# Minibinder design against a CheW-like domain

The target is a CheW-like domain-containing protein from Eubacteriales.

Target sequence: MADKQYIIFKLNDEKFAANINHIASITEYASITPLPNGPAYVDGLLNLRGDIIPVVNLKKRFNLAEQRMNQKRILIARKGEMQIGFLVDDASQSMTVDTADILPPPKIAIKRDNAYISEVCVHKGELIIVIDLDRVLSDEEIDELTGF

Starting binder sequence: MKKYSEMSFMEKIIRHVRAQIIGMRILREKGVDDKVTVNQSEEDGELELEVIMEDKEKYKELAEEIKEEIEKELNQ

A model of the two together, with the target as the first chain:
Amino acid sequence: MADKQYIIFKLNDEKFAANINHIASITEYASITPLPNGPAYVDGLLNLRGDIIPVVNLKKRFNLAEQRMNQKRILIARKGEMQIGFLVDDASQSMTVDTADILPPPKIAIKRDNAYISEVCVHKGELIIVIDLDRVLSDEEIDELTGF
Amino acid sequence: MKKYSEMSFMEKIIRHVRAQIIGMRILREKGVDDKVTVNQSEEDGELELEVIMEDKEKYKELAEEIKEEIEKELNQ
Repeated sequence: MADKQYIIFKLNDEKFAANINHIASITEYASITPLPNGPAYVDGLLNLRGDIIPVVNLKKRFNLAEQRMNQKRILIARKGEMQIGFLVDDASQSMTVDTADILPPPKIAIKRDNAYISEVCVHKGELIIVIDLDRVLSDEEIDELTGF
Repeated sequence: MKKYSEMSFMEKIIRHVRAQIIGMRILREKGVDDKVTVNQSEEDGELELEVIMEDKEKYKELAEEIKEEIEKELNQ
């Protein structure tokens, strides 16, 4: 196993990555229909060519401060039969990383119930946190979204 | 400056990664052919840093220097 491919995305000024195989598509930010009484981390529903997709605001999901950004993208992922959008501040770059440059996550990330940090990659002199999009939401949280 | 105990989980992870980058950068700048691991833990709401070199005896003083630089940069 020589290489893995990732999409680089940003939350505020911080770079993150997700395995390209977990991303069905990346779309431009579009108007989101608010979801009354939905979870606080869900901005609403996106109509993508007739598909109604809940949009998870990753900054809200991760309790990160909101900063104004001029670019927004939605990472469309599939979990089972469901599509989920992940709102990020940028997703215009990708990277291919040698397995030798893939490091285990920090110990603090291993000891939590939040097992969505899968590894850390070395890329162009930076360390980039890899998010497993399949694990960002628990099965219970997914079930809550299907009830809308 | 926000206390470590007040940081969200993701903020703590970002800080952890930044500390590791600083350690690796210092080794590169000094031409040191070793590896560094920076561990962070919380003690009484305060951040505790541990800088670990593979050759602990050879680089004992460098490890302290790296720890001091990380503390300086992260608290700016």

All structures and outcomes here are a structural model's predictions, plausible but untested by experiment.

## Trial 1: Ile13Asp

The Ile13Asp variant, set against the starting design, is predicted to bind far more weakly. Ile13, on the binder's first helix, nestles among the target's Ile108, Ala109, Ile117 and Ile129. With aspartate there, the model finds no reliable binding arrangement, probably because burying a charge among nonpolar side chains is costly.

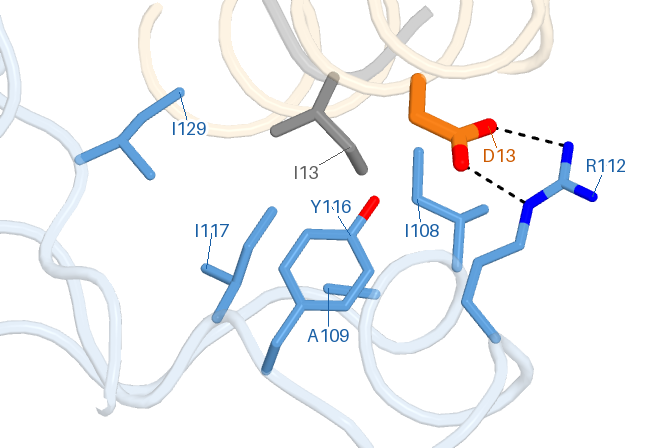
Ile13Asp near target Ile108, Ala109, Ile117 and Ile129, with the old side chain gray, the new one orange and target residues blue. Here and below, any dashes link polar atoms that lie close in one sampled model; the text follows the consensus of the predictions, so the two can differ.

## Trial 2: Ile21Asn

Under Ile21Asn, predicted affinity rises sharply. Further along the same helix, Ile21 touches only target Leu127. Asparagine keeps that contact, reaches Glu126 and hydrogen-bonds to the Leu127 backbone. Binder Ser8 and Arg28 also gain hydrogen bonds to the backbones of target Phe62 and Gly125, respectively. A compact amide seems well suited to this target strand and may settle the whole helix. This variant becomes the parent, the design that further mutations build on.

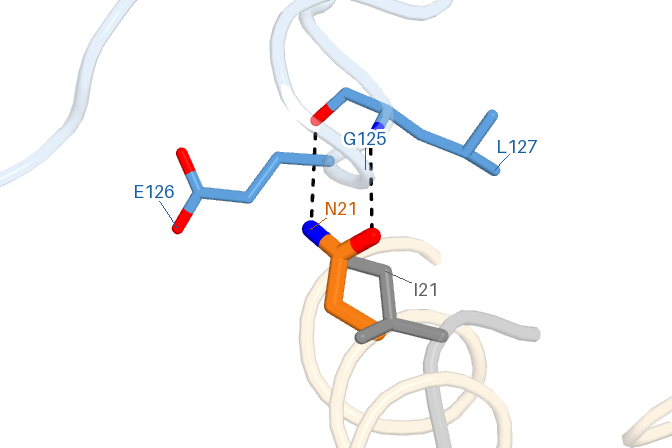
Ile21Asn beside target Gly125, Glu126 and Leu127.

## Trial 3: Phe9Asn + Lys12His + Ile13Phe

My read on Phe9Asn + Lys12His + Ile13Phe is a probable loss in predicted affinity. Near the start of the first helix, Phe9 lies against target Ala109, Asn114, Tyr116 and Ile117, whereas Asn9 meets only Arg112. Position 12 trades target Ile108 for Arg112, and Phe13 loses Ile108 while reaching Pro106 and Val120. Lost nonpolar contact or crowding could be responsible, but no single mutation can be blamed.

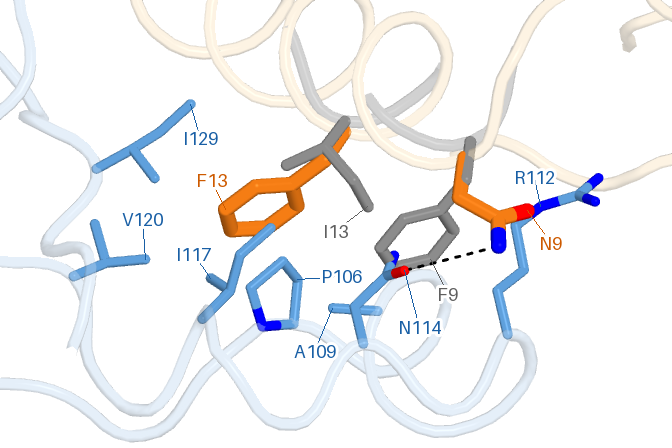
Ile13Phe and Phe9Asn with target Pro106, Ala109, Arg112, Ile117, Val120 and Ile129.

## Trial 4: Glu71Lys

The Glu71Lys variant, modelled with the target, seems no different as a binder. Position 71 sits on the binder's second helix, where neither side chain makes lasting target contact, which likely explains why reversing the charge matters so little. The parent keeps Glu71.

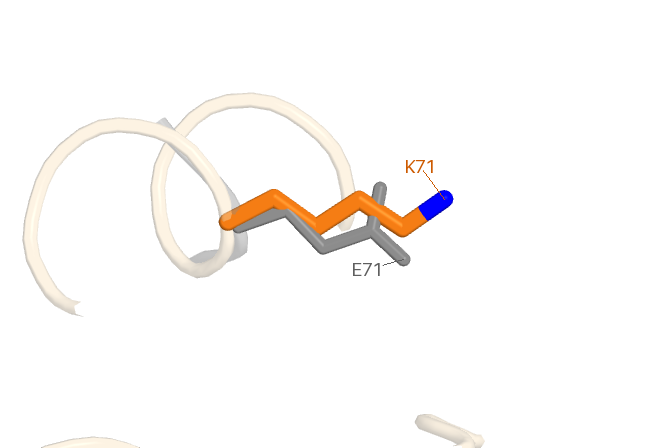
Glu71Lys, with no target residue near enough to draw.

## Trial 5: Asn21Arg

The Asn21Arg variant's predicted grip is much looser than the parent's. Arginine still hydrogen-bonds to the target's Leu127 backbone and adds a salt bridge to its Glu14. However, the close fit against Glu126 and Leu127 disappears, as does binder Arg28's contact with target Gly125. The hydrogen bond alone is apparently not enough, and asparagine's compact shape may matter too.

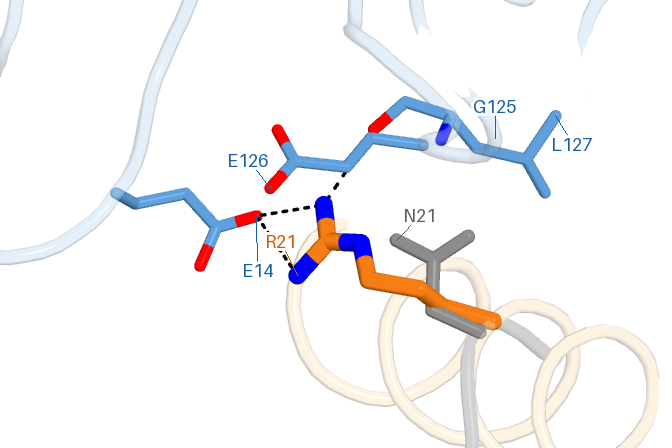
Asn21Arg with target Glu14, Gly125, Glu126 and Leu127.

## Trial 6: Phe9Ile

The Phe9Ile variant, set against the parent, is predicted to be an equivalent binder. Isoleucine leaves the ring's partners for target Ile108 and Arg112, while binder Ile13 loses touch with Ile108. One greasy contact seems able to replace another here. Phe9 stays.

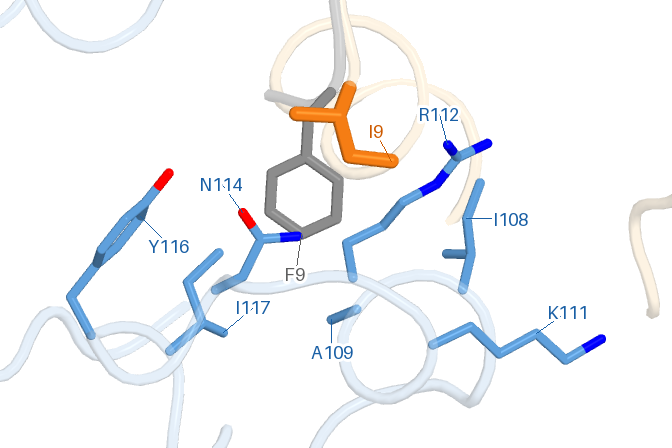
Phe9Ile amid target Ile108, Ala109, Arg112, Asn114, Tyr116 and Ile117.

## Trial 7: Ile13Glu + Asn21Ile + Met24Ala

Under Ile13Glu + Asn21Ile + Met24Ala, predicted affinity falls steeply. No dependable complex emerges. The set puts a charge into the target's isoleucine cluster, undoes the gain at binder position 21 and shortens Met24, which rests on target Leu127. The first two echo earlier weaker designs, so the cost of alanine itself is unknown.

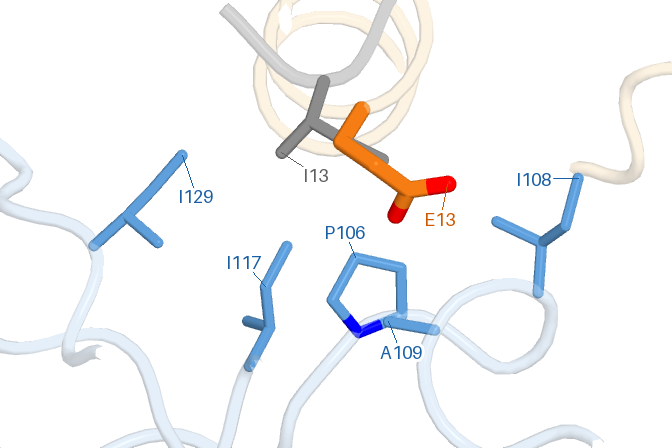
Ile13Glu facing target Pro106, Ile108, Ala109, Ile117 and Ile129.

## Trial 8: Tyr4Leu + Ser8Lys + Phe9Leu

I read Tyr4Leu + Ser8Lys + Phe9Leu as a likely drop in computed affinity. In the binder's opening loop, Tyr4 grazes target Ile108, while Leu4 has no stable partner. Lys8 leans on target Asn63 but lacks serine's hydrogen bond to the Phe62 backbone. Leu9 only brushes target Ile108, which binder Ile13 no longer reaches. This end of the binder looks less anchored, though the causes are entangled.

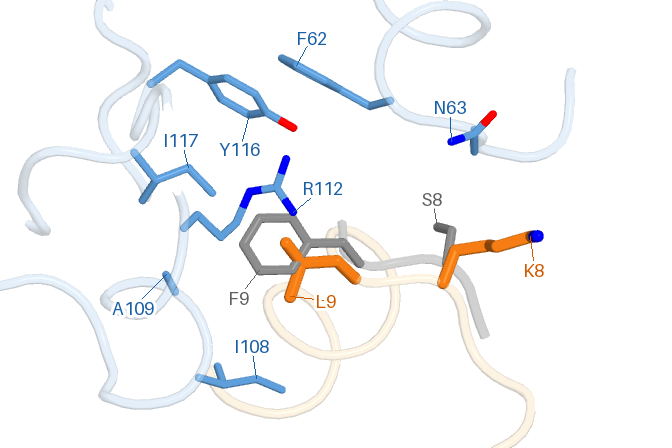
Phe9Leu and Ser8Lys with target Phe62, Asn63, Ile108, Ala109, Tyr116 and Ile117.

## Trial 9: Phe9Lys + Ile14Pro + His16Leu

Modelled in complex, the Phe9Lys + Ile14Pro + His16Leu variant appears a far weaker binder. The model cannot place it with confidence. In the parent, Ile14 contacts target Glu14, Phe16 and Leu64, and His16 contacts Pro106. Proline, lacking a backbone NH, may disrupt the binding helix, although the charge at position 9 or the loss of histidine could contribute.

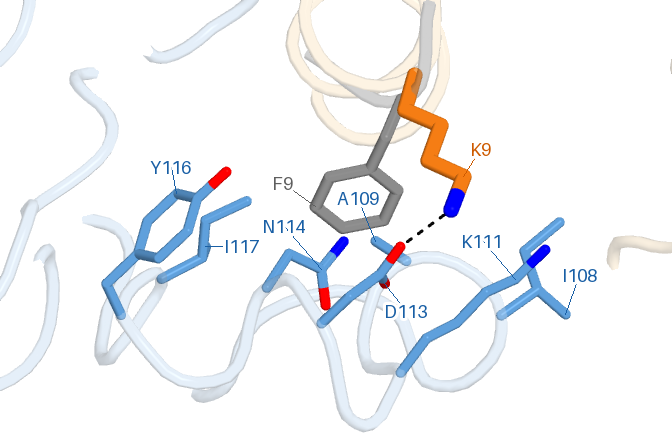
Phe9Lys near target Ile108, Ala109, Asn114, Tyr116 and Ile117.

## Trial 10: Phe9Tyr

The Phe9Tyr variant's computed hold is no tighter or looser than before. Tyrosine stays against target Ala109 and Tyr116 and hydrogen-bonds to the Ala109 backbone, but gives up Asn114 and Ile117. These changes may cancel out, and the parent is unchanged.

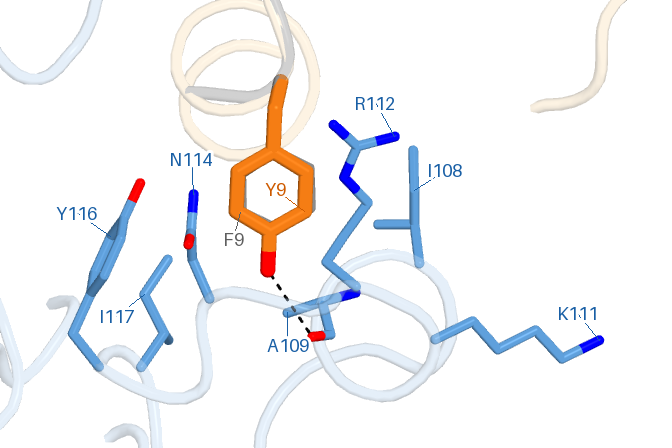
Phe9Tyr beside target Ala109, Asn114, Tyr116 and Ile117.

## Trial 11: His16Glu

Compared with the parent, His16Glu is expected to bind about equally well. Glutamate rests against target Pro106 as histidine does, while binder Phe9 loses target Ile117 and binder Met10 loses target Tyr116. Position 16 probably tolerates charge because it lies at the rim of the interface. His16 is retained.

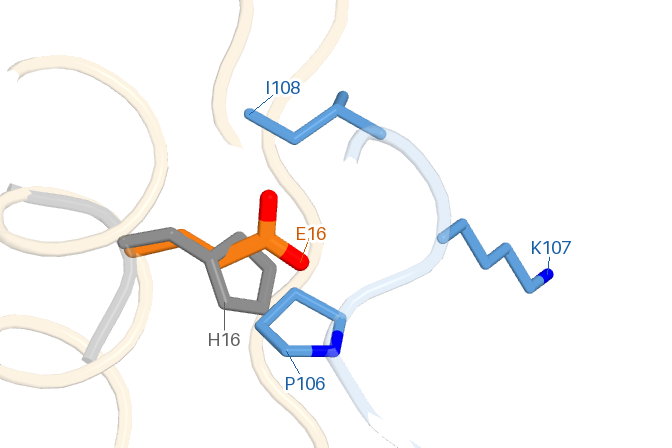
His16Glu next to target Pro106, Lys107 and Ile108.

## Trial 12: Phe9Asn + Ile14Val + Gln20Phe

Under Phe9Asn + Ile14Val + Gln20Phe, predicted affinity declines. Asn9 again meets only target Arg112, the shorter Val14 misses Leu64, and Phe20 simply inherits glutamine's contact with Leu127. Binder Ile13 also loses target Ile129. Target Arg112 gains a salt bridge with binder Glu42 but sits near the like-charged binder Lys12. Thinner nonpolar packing is a plausible cause, with no mutation isolated.

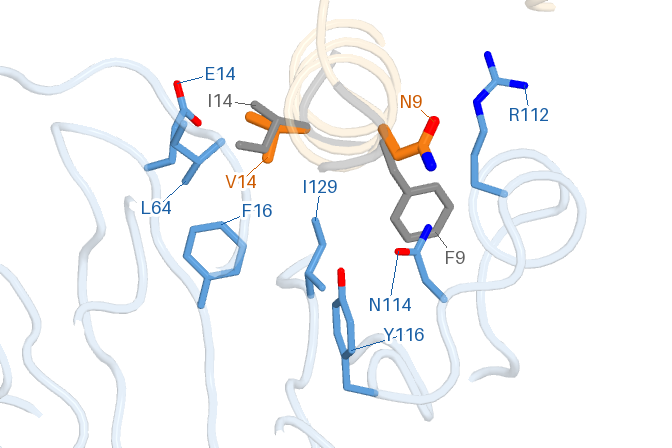
Phe9Asn and Ile14Val with target Glu14, Phe16, Leu64, Arg112 and Tyr116.

## Trial 13: Phe9Val + Met10Ile + Val17Trp

My reading of Phe9Val + Met10Ile + Val17Trp is a large predicted loss in affinity. No credible bound arrangement remains. In the parent, Met10 reaches target Phe16, Phe62, Leu64, Tyr116 and Ile117, and Val17 fits against Leu127 and Ile129. All the replacements are hydrophobic, so shape is the likely problem: isoleucine lacks methionine's flexible reach, and tryptophan is far bulkier than valine. Their separate effects are unknown.

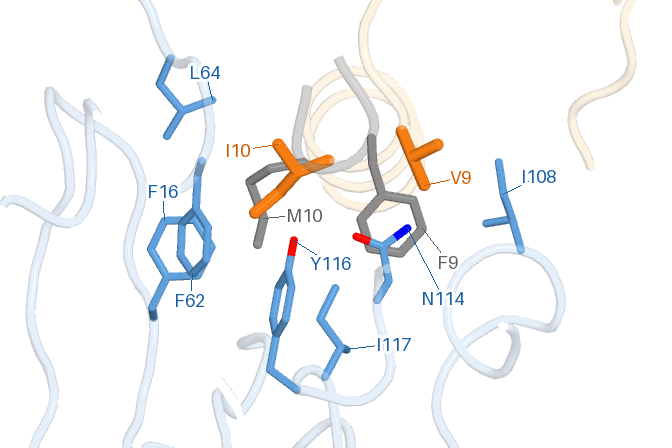
Met10Ile and Phe9Val with target Phe16, Phe62, Leu64, Tyr116 and Ile117.

## Trial 14: Phe9Leu

In the modelled complex, the Phe9Leu variant seems to bind much as the parent does. Leucine keeps target Asn114 and picks up Ile108 as binder Ile13 lets it go. Since leucine alone is tolerated, the loss in trial 8 probably involves Tyr4Leu, Ser8Lys or both. Phe9 remains.

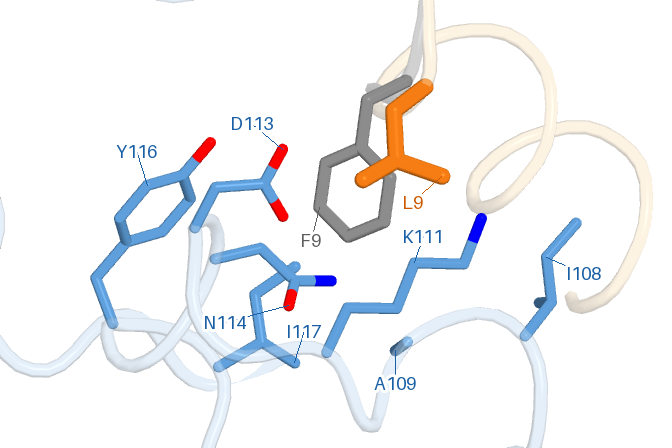
Phe9Leu among target Ile108, Ala109, Asn114, Tyr116 and Ile117.

## Trial 15: Ile14Trp

The Ile14Trp variant's predicted grip is far looser than before. Tryptophan still touches target Glu14 and Phe16 but loses Leu64, while binder Phe9 gains target Arg112. These modest shifts hardly explain so large a drop, though the bulky ring may keep the helix from seating properly.

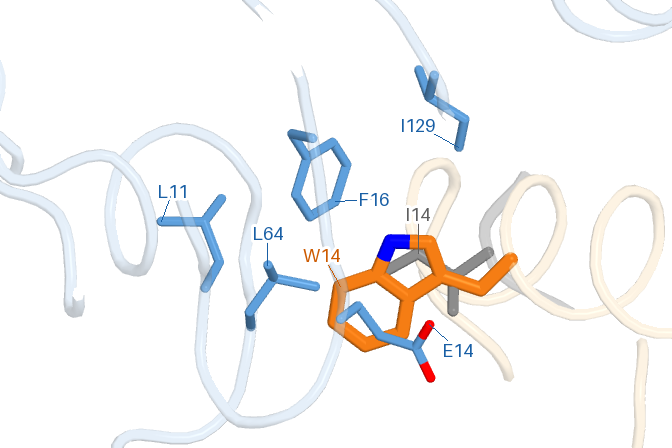
Ile14Trp against target Leu11, Glu14, Phe16, Leu64 and Ile129.

## Trial 16: Met1Ser + Ser8Asn + Ser41Asp

The Met1Ser + Ser8Asn + Ser41Asp variant, set against the parent, is predicted to be a stronger binder. Position 1 stays clear of the target. Asn8 hydrogen-bonds to the backbone of target Asn63 in place of Phe62, and Asp41, on the binder's first strand, forms a salt bridge with target Lys107 where serine had no steady partner. Binder Phe9 trades target Tyr116 and Ile117 for Arg112, and binder Met10 loses Tyr116. The new polar links plausibly explain the gain, but neither is tested alone. All three mutations are carried forward.

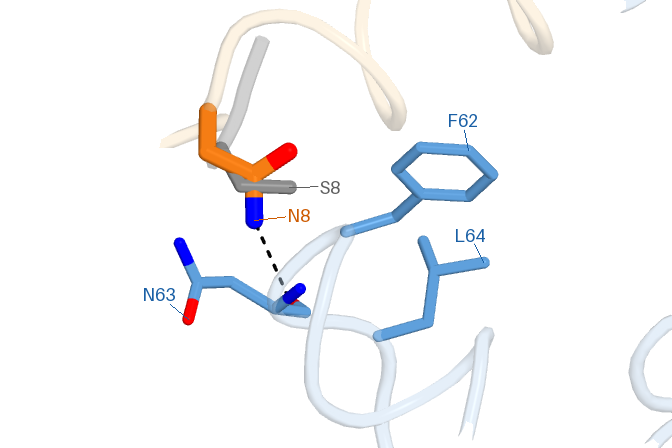
Ser8Asn beside target Phe62, Asn63 and Leu64.

## The final design

The best design carries Met1Ser + Ser8Asn + Ile21Asn + Ser41Asp. It has a confidently modelled interface and is predicted to bind far better than the start.

Final sequence: SKKYSEMNFMEKIIRHVRAQNIGMRILREKGVDDKVTVNQDEEDGELELEVIMEDKEKYKELAEEIKEEIEKELNQ

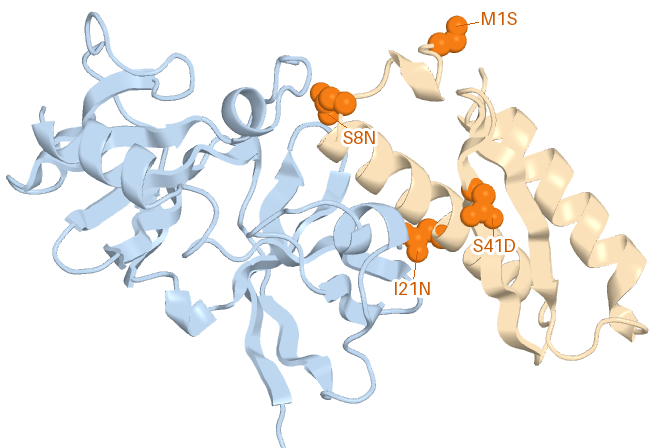
The final complex, with the target pale blue, the binder pale orange and side chains that differ from the start as orange spheres.

## What this target wants

The predictions favor a helix with a well-fitted nonpolar face: binder Met10 and Ile14 against target Phe16 and Leu64, Ile13 among Ile108, Ala109, Ile117 and Ile129, and Val17 against Leu127 and Ile129. They argue against charge at position 13 and tryptophan at 14 and, from combined mutations only, against proline at 14 and bulk at 17. Position 9 accepts phenylalanine, tyrosine, leucine or isoleucine, while position 16 tolerates glutamate.

Around that core, the predictions favor compact polar partners. The clearest is binder Asn21 at the target's Leu127 backbone, where isoleucine and arginine both fare far worse. Binder Asn8 at the Asn63 backbone and Asp41 opposite Lys107 are supported only as part of a set. The final model also pairs binder Arg18 with target Glu14 and binder Arg28 with the Gly125 backbone, though neither arginine is varied.